A protein surface that mixes aromatic rings, charged side chains and exposed backbone poses a double problem: a binder must cover the nonpolar parts while replacing the hydrogen bonds that polar groups lose when water is displaced. The site considered here, on a DUF3574 domain-containing protein from Sphingomonas, is a largely helical surface of this kind, and the binder is a nanobody.

Target sequence: MQPRWLVELFLPTTSNEGAPFAREMFDRVRHELLQAFGGVTLFSRSPAEGLWAEGRGDGTARDRMITAEVVVDDVDRDWWARYRRDLEARFSQEEILIRCYRIWTL

Starting nanobody: EVQLVESGGGLVQPGGSLRLSCAASGFTFFLAAMHWVRQAPGKGLEWIGRIYGSGSKAYAPSLKSLVTISRDNSKNTLYLQMNSLRAEDTATYYCVRVEFVTDGSYTEHWGQGTTVTVSS

Folding the sequences together gives this model.
């Protein structure tokens, strides 16, 4: 049993003005993470419908996010902070969520 | 423009050690996987190893105990430490960057190389 970290990165699929980002922007992120870590998984994720249970009714697809996951032996905070800043500029976001948690690979 | 400039080569005695450097510019170095490759006189190219942007490494099995690849992302510099050098390590050493191109192909960027001669 080897302790490692799962790092998750959440990217919006549309700009703040509602326009979809080009596929090439996500392909670039995939390739960057592949070169930086040797592996990455990207998939789309929707918020749970429970967030919309307050009767808004619009349940819009605008909430779809692309999640990138990497598994690492150590989390280099400076590396991730620099990468987050690059992504915030590219995606025109004030804040992009990156989080990590301890995992064990069997 | 991508530029890779190797340095630190020279003449070294058998059993000696040497550290090569590769100064990088013209791309986002901290994201890039970087490689060391060598070519002995009259021989083909030999892959030495790779270091990912995050610092994780892989080496050719025959060289794993003799070399260490490292990087300093704040200085945009790649390093190759070589120990217990033998005459067979005489070669030109290159740093290489491989870049994904949007059409699905890859391009390679090579430095000029630095020559290491191991001689008694």
């Amino acid at each position: 049993m080897q302790p490692r970290w799962l790092v998750e990165l959440f990217l919006p699929t549309t700009s703040n003005e509602g326009a979809p980002f080009a596929r090439e922007m996500f392909d670039r992120v995939r390739h960057e993470l592949l070169q930086a870590f040797g592996g990455v998984t990207l998939f789309s994720r929707s918020p749970a419908e429970g967030l919309w249970a307050e009767g808004r009714g619009d349940g819009t697809a605008r909430d779809r996010m692309i999640t990138a996951e990497v598994v690492v032996d150590d989390v280099d905070r400076d590396w991730w902070a620099r990468y987050r800043r690059d992504l915030e500029a590219r995606f025109s976001q004030e804040e992009i969520l990156i989080r990590c948690y301890r995992i064990w690979t069997l | 423009e991508v530029q890779l400039v190797e340095s630190g080569g020279g003449l070294v005695q058998p059993g000696g050690s040497l550290r090569l450097s590769c100064a990088a510019s013209g791309f986002t170095f901290f994201l890039a996987a970087m490689h060391w490759v060598r070519q002995a006189p009259g021989k083909g190219l030999e892959w030495i190893g790779r270091i990912y942007g995050s610092g994780s490494k892989a080496y050719a099995p025959s060289l794993k105990s003799l070399v260490t690849i490292s990087r300093d992302n704040s200085k945009n510099t790649l390093y190759l430490q070589m120990n217990s050098l033998r005459a067979e390590d005489t070669a030109t050493y290159y740093c290489v960057r491989v870049e994904f191109v949007t059409d699905g192909s890859y391009t390679e960027h090579w430095g000029q190389g630095t020559t290491v001669t191991v001689s008694s």

All structures and binding outcomes here are computational estimates, and none has been measured. Residues are numbered sequentially along each chain, not by an antibody scheme. Each step mutates the reference, meaning the best nanobody so far, and is compared with it. Only a variant that ranks higher is carried forward.

Step 1 is Phe30→Ile, in the binder's CDR1 loop. The phenylalanine lies against target Trp79, Arg82 and Tyr83, and its backbone hydrogen-bonds to Trp79. The variant ranks far lower. No reliable pose emerges, but a plausible inference is that branched isoleucine cannot supply the broad, flat face of a ring.

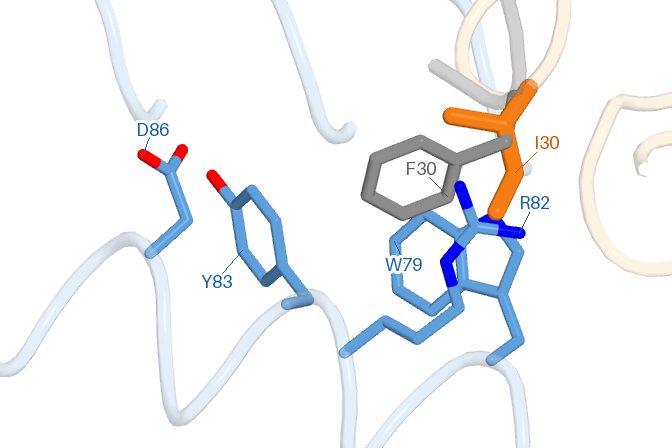
Phe30→Ile beside target Trp79, Arg82, Tyr83 and Asp86, with the old side chain gray, the new one orange and target residues blue. Dashes in these pictures mark polar contacts in a single prediction; the text counts only contacts that most of the models share.

Step 2, Ser54→Met, lies in CDR2. Serine touches target Phe37 and hydrogen-bonds to the backbone of target Ala36 through both its own backbone and its hydroxyl. The mutation is predicted to impair binding. The new contacts are uncertain; methionine may be too long for so close an approach.

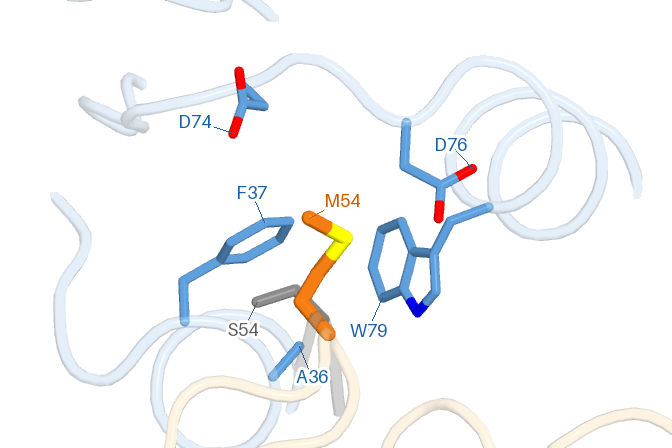
Ser54→Met near target Ala36, Phe37, Asp76 and Trp79.

In step 3, Gly53→Asn adds a side chain where the binder's backbone hydrogen-bonds to that of target Gln35 and Ala36. This design ranks far below the reference and cannot be placed with confidence. Such closely paired backbones probably leave no room for asparagine.

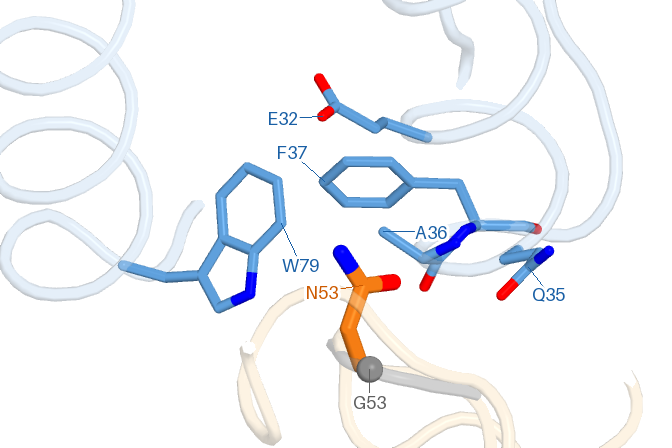
Gly53→Asn laid onto the earlier design's pose, with target Gln35, Ala36, Phe37 and Trp79.

Step 4 is Ala32→Asp, at a CDR1 residue that only grazes target Gln35. The variant ranks lower, with no dependable pose. So slight a contact explains little, though a charge here might be costly to bury or might disturb the loop.

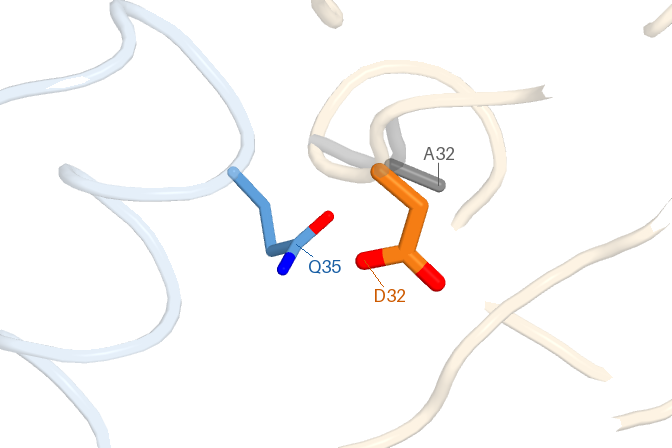
Ala32→Asp beside target Gln35.

Step 5 combines Thr28→Asn + Tyr52→Asn. The threonine, in CDR1, just reaches target Asp86, while the tyrosine, in CDR2, covers target Ala36, Phe37 and Gly38. The pair is predicted to impair binding severely, and the pose becomes uncertain. Losing the tyrosine ring seems the likelier cause, but the two effects cannot be separated.

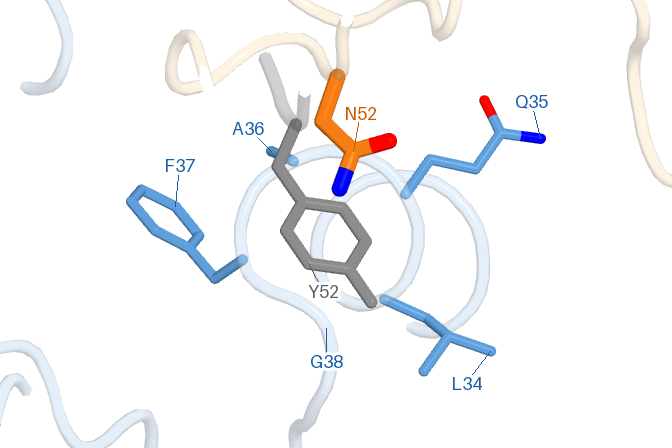
Tyr52→Asn with the target segment from Leu34 to Gly38.

In step 6, Phe100→Ser removes a CDR3 ring that rests on target His31. Predicted binding is essentially unchanged, so the reference stays. Serine merely brushes target His31 and Gln35, which suggests that the ring makes little net contribution.

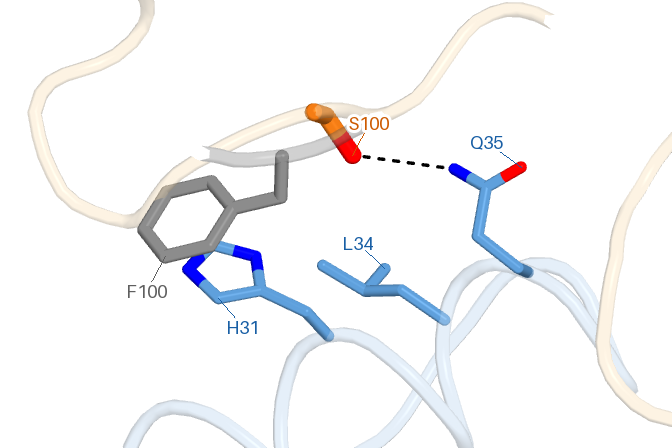
Phe100→Ser near target His31, Leu34 and Gln35, with the old binder laid onto the new pose.

Step 7, Gly53→Ala, adds just a methyl group to the residue paired with the backbone of target Gln35 and Ala36. The design ranks lower and lacks a trustworthy pose. The penalty is milder than with asparagine, as crowding would imply, although the loop may also need a backbone shape that glycine adopts most easily.

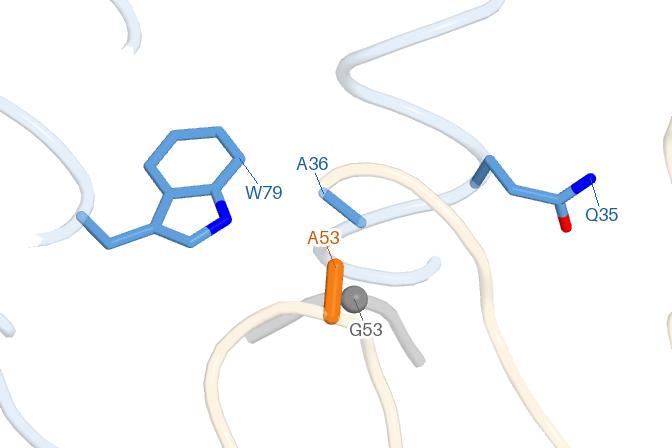
Gly53→Ala beside target Gln35, Ala36 and Trp79.

Step 8, Ala32→Gly, takes a methyl group from the residue that skims target Gln35. It is predicted to impair binding, and its contacts cannot be assigned. Since aspartate also ranks lower here, alanine may help to hold CDR1 in shape, being uncharged and less flexible than glycine.

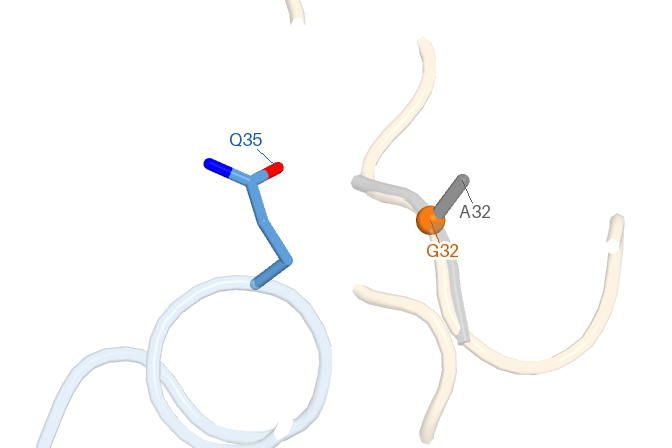
Ala32→Gly beside target Gln35.

In step 9, Phe30→Leu replaces the ring lying against target Trp79, Arg82 and Tyr83. The variant ranks far lower, again without a credible pose. Leucine and isoleucine branch differently yet fare alike, so hydrophobicity alone appears insufficient for this patch.

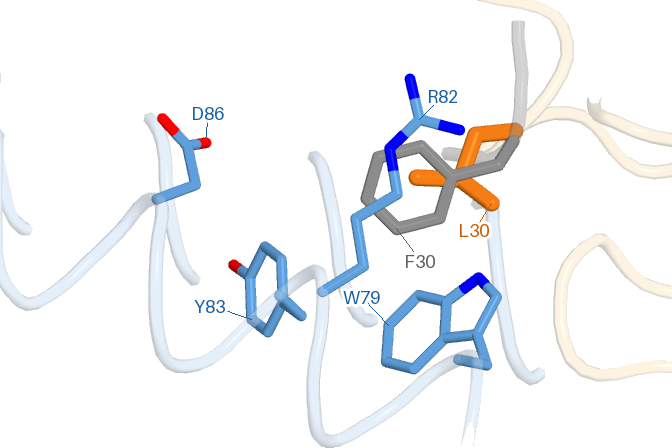
Phe30→Leu with target Trp79, Arg82, Tyr83 and Asp86.

Step 10 is Ser54→Ala, which deletes the hydroxyl that bonds to the backbone of target Ala36, next to target Phe37. The mutation is predicted to improve binding greatly, and this variant becomes the reference. Alanine keeps the backbone-to-backbone bond and the Phe37 contact, and now also meets target Trp79. Between these rings, a methyl group probably fits better than a hydroxyl, whose hydrogen bond may not repay the cost of shedding water. Read alongside methionine, the result points to a side chain that is both small and nonpolar.

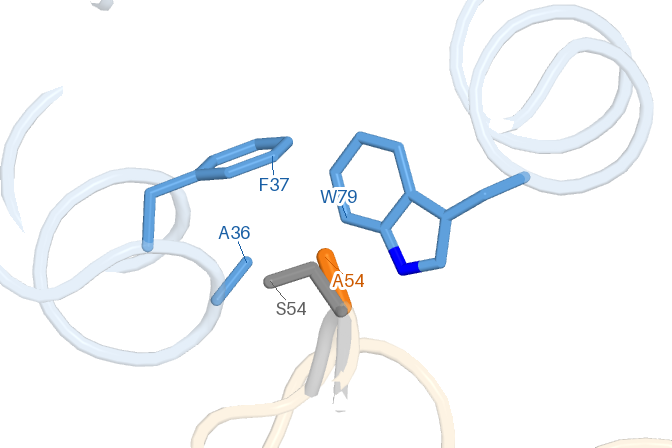
Ser54→Ala with target Ala36, Phe37 and Trp79.

Step 11 adds Phe30→Trp + Thr102→Phe to the Ala54 reference. Binder Phe30 contacts target Trp79, Arg82 and Tyr83, whereas Thr102, in CDR3, scarcely reaches target Asp27. The combination ranks lower. Tryptophan retains the old partners, and the new phenylalanine lies against target Asp27, Arg30 and His31, so no lost contact explains the result. Either an oversized ring at position 30 or the covering of charged target groups could be responsible.

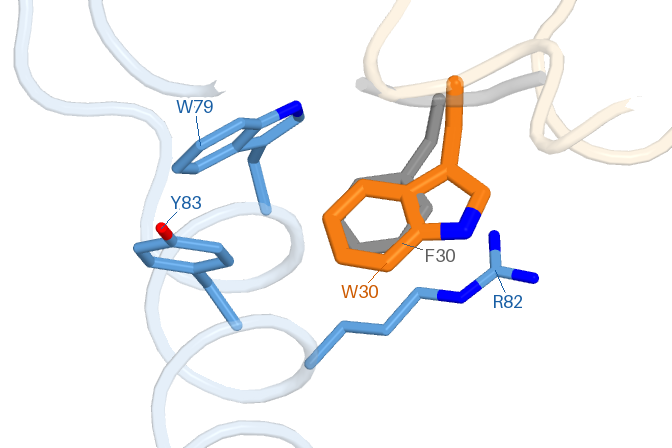
Phe30→Trp beside target Trp79, Arg82 and Tyr83.

Step 12 repeats Phe30→Ile with Ala54 present, the phenylalanine still resting on target Trp79, Arg82 and Tyr83. The mutation is predicted to impair binding sharply, leaving no convincing pose. The gain in CDR2 apparently cannot make up for the missing ring.

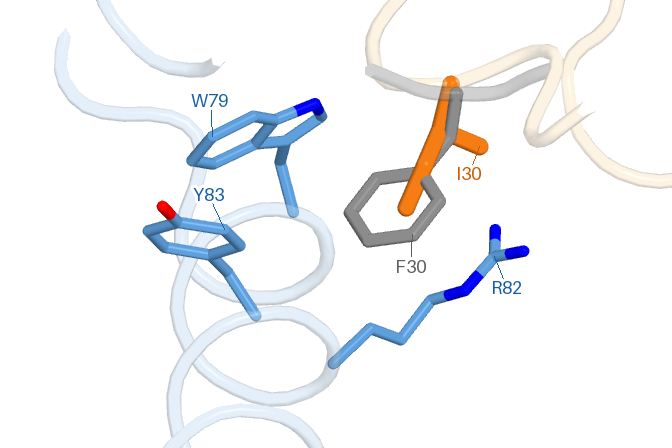
Phe30→Ile beside target Trp79, Arg82 and Tyr83.

Step 13 is Tyr52→Gln + Val98→Leu. The tyrosine spans target Ala36, Phe37 and Gly38, and the valine, in CDR3, lightly touches target Gln35. This variant falls far down the ranking, and its placement is unresolved. The resemblance to step 5 suggests that an amide cannot replace the ring, but both steps include a second mutation that may share the blame.

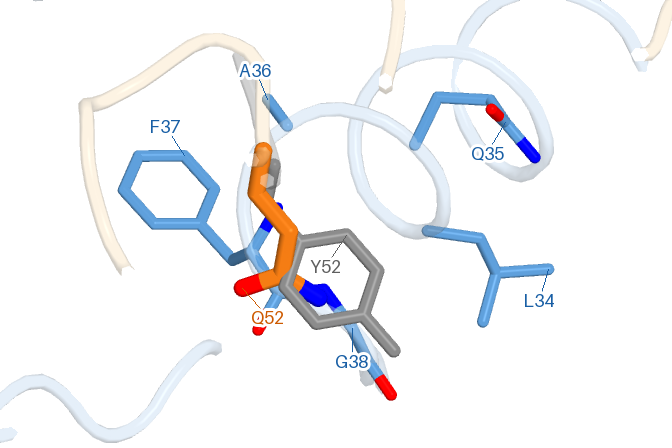
Tyr52→Gln with the target segment from Leu34 to Gly38.

Step 14 joins Phe30→Tyr + Phe100→Ser. In the current reference, Phe30 lies on target Trp79, Arg82 and Tyr83, and Phe100 on target Gln35. The variant ranks higher, and both mutations pass into the reference. Tyrosine preserves the ring contacts and the backbone bond while adding a hydrogen bond to target Asp86; serine only grazes target His31 and Gln35. Because Phe100→Ser alone is neutral in step 6, a hydroxyl reaching the carboxylate is the likelier source of the gain, although tyrosine is not tested alone.

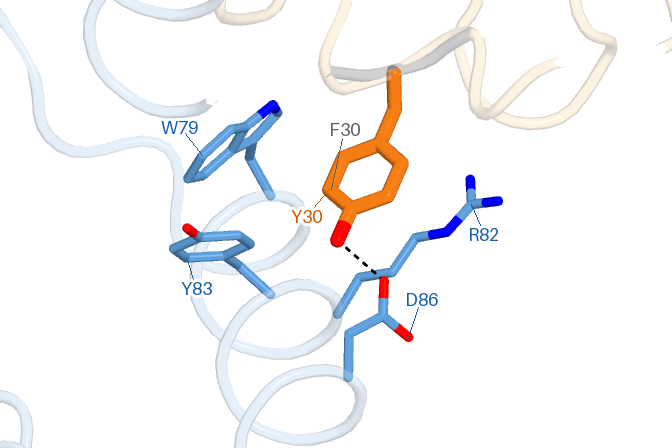
Phe30→Tyr with target Trp79, Arg82, Tyr83 and Asp86.

In step 15, Tyr30→Trp enlarges the ring that rests on target Trp79, Arg82 and Tyr83 and bonds to target Asp86. The change is predicted to impair binding. Tryptophan keeps the packing and the backbone bond but loses the link to Asp86. This supports a role for the tyrosine hydroxyl, though extra bulk may also matter.

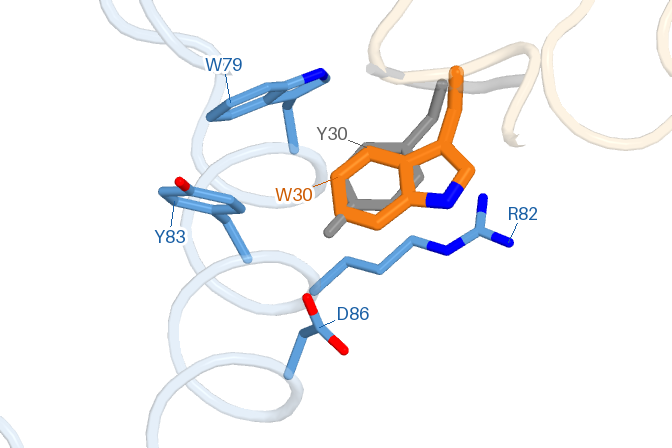
Tyr30→Trp with target Trp79, Arg82, Tyr83 and Asp86.

Step 16, Val101→Tyr, alters a CDR3 residue at the fringe of target His31. It is predicted to improve binding and is retained. The tyrosine now packs against His31, and other contacts shift: binder Glu99 hydrogen-bonds to that histidine, and the backbone of binder Ser100 bonds to target Gln35, while binder Ala33 loses its backbone bond and packing with Gln35. The benefit may come from this resettling of CDR3 as well as from the ring itself.

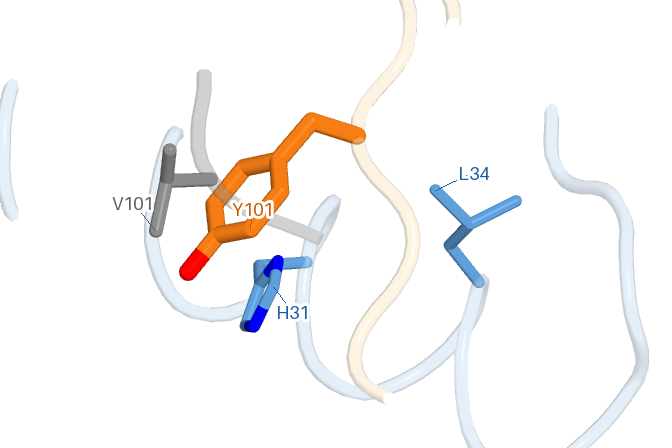
Val101→Tyr near target His31 and Leu34, with the old binder laid onto the new pose.

The best design overall carries Phe30→Tyr + Ser54→Ala + Phe100→Ser + Val101→Tyr. It ranks far higher than the start, and its interface is predicted with confidence.

Final nanobody: EVQLVESGGGLVQPGGSLRLSCAASGFTFYLAAMHWVRQAPGKGLEWIGRIYGAGSKAYAPSLKSLVTISRDNSKNTLYLQMNSLRAEDTATYYCVRVESYTDGSYTEHWGQGTTVTVSS

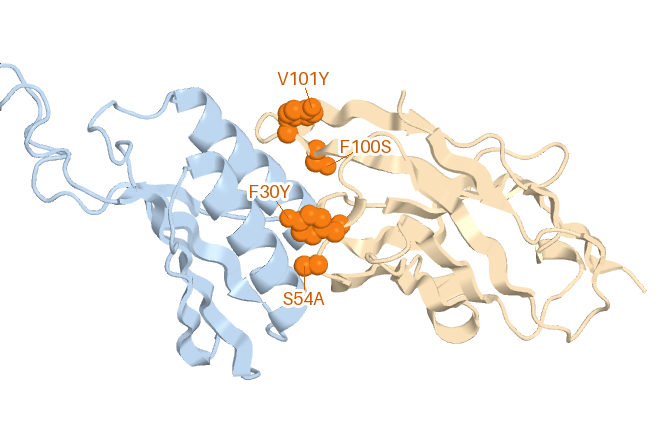
The whole final complex, with the target pale blue, the binder pale orange and the side chains that differ from the start as orange spheres.

For this target, the predictions favor an aromatic ring at binder position 30, preferably tyrosine, which lies on target Trp79, Arg82 and Tyr83 while reaching Asp86. Binder Leu31, never varied, adds packing on target Glu32, Trp79 and Tyr83. In CDR2 they favor Gly53 and a small, nonpolar Ala54, which let the loop pair with the target backbone at Gln35 and Ala36. Binder Tyr52 appears worth keeping, though the evidence comes only from double mutations. In CDR3, tyrosine is preferred to valine at position 101, where it joins binder Glu99 in engaging target His31, while position 100 tolerates serine.

The predictions disfavor leucine, isoleucine or tryptophan at binder position 30, aspartate or glycine in place of Ala32, an added side chain at 53, and length or polarity at 54. They reward compact residues where the backbones meet and well-fitted rings on either side.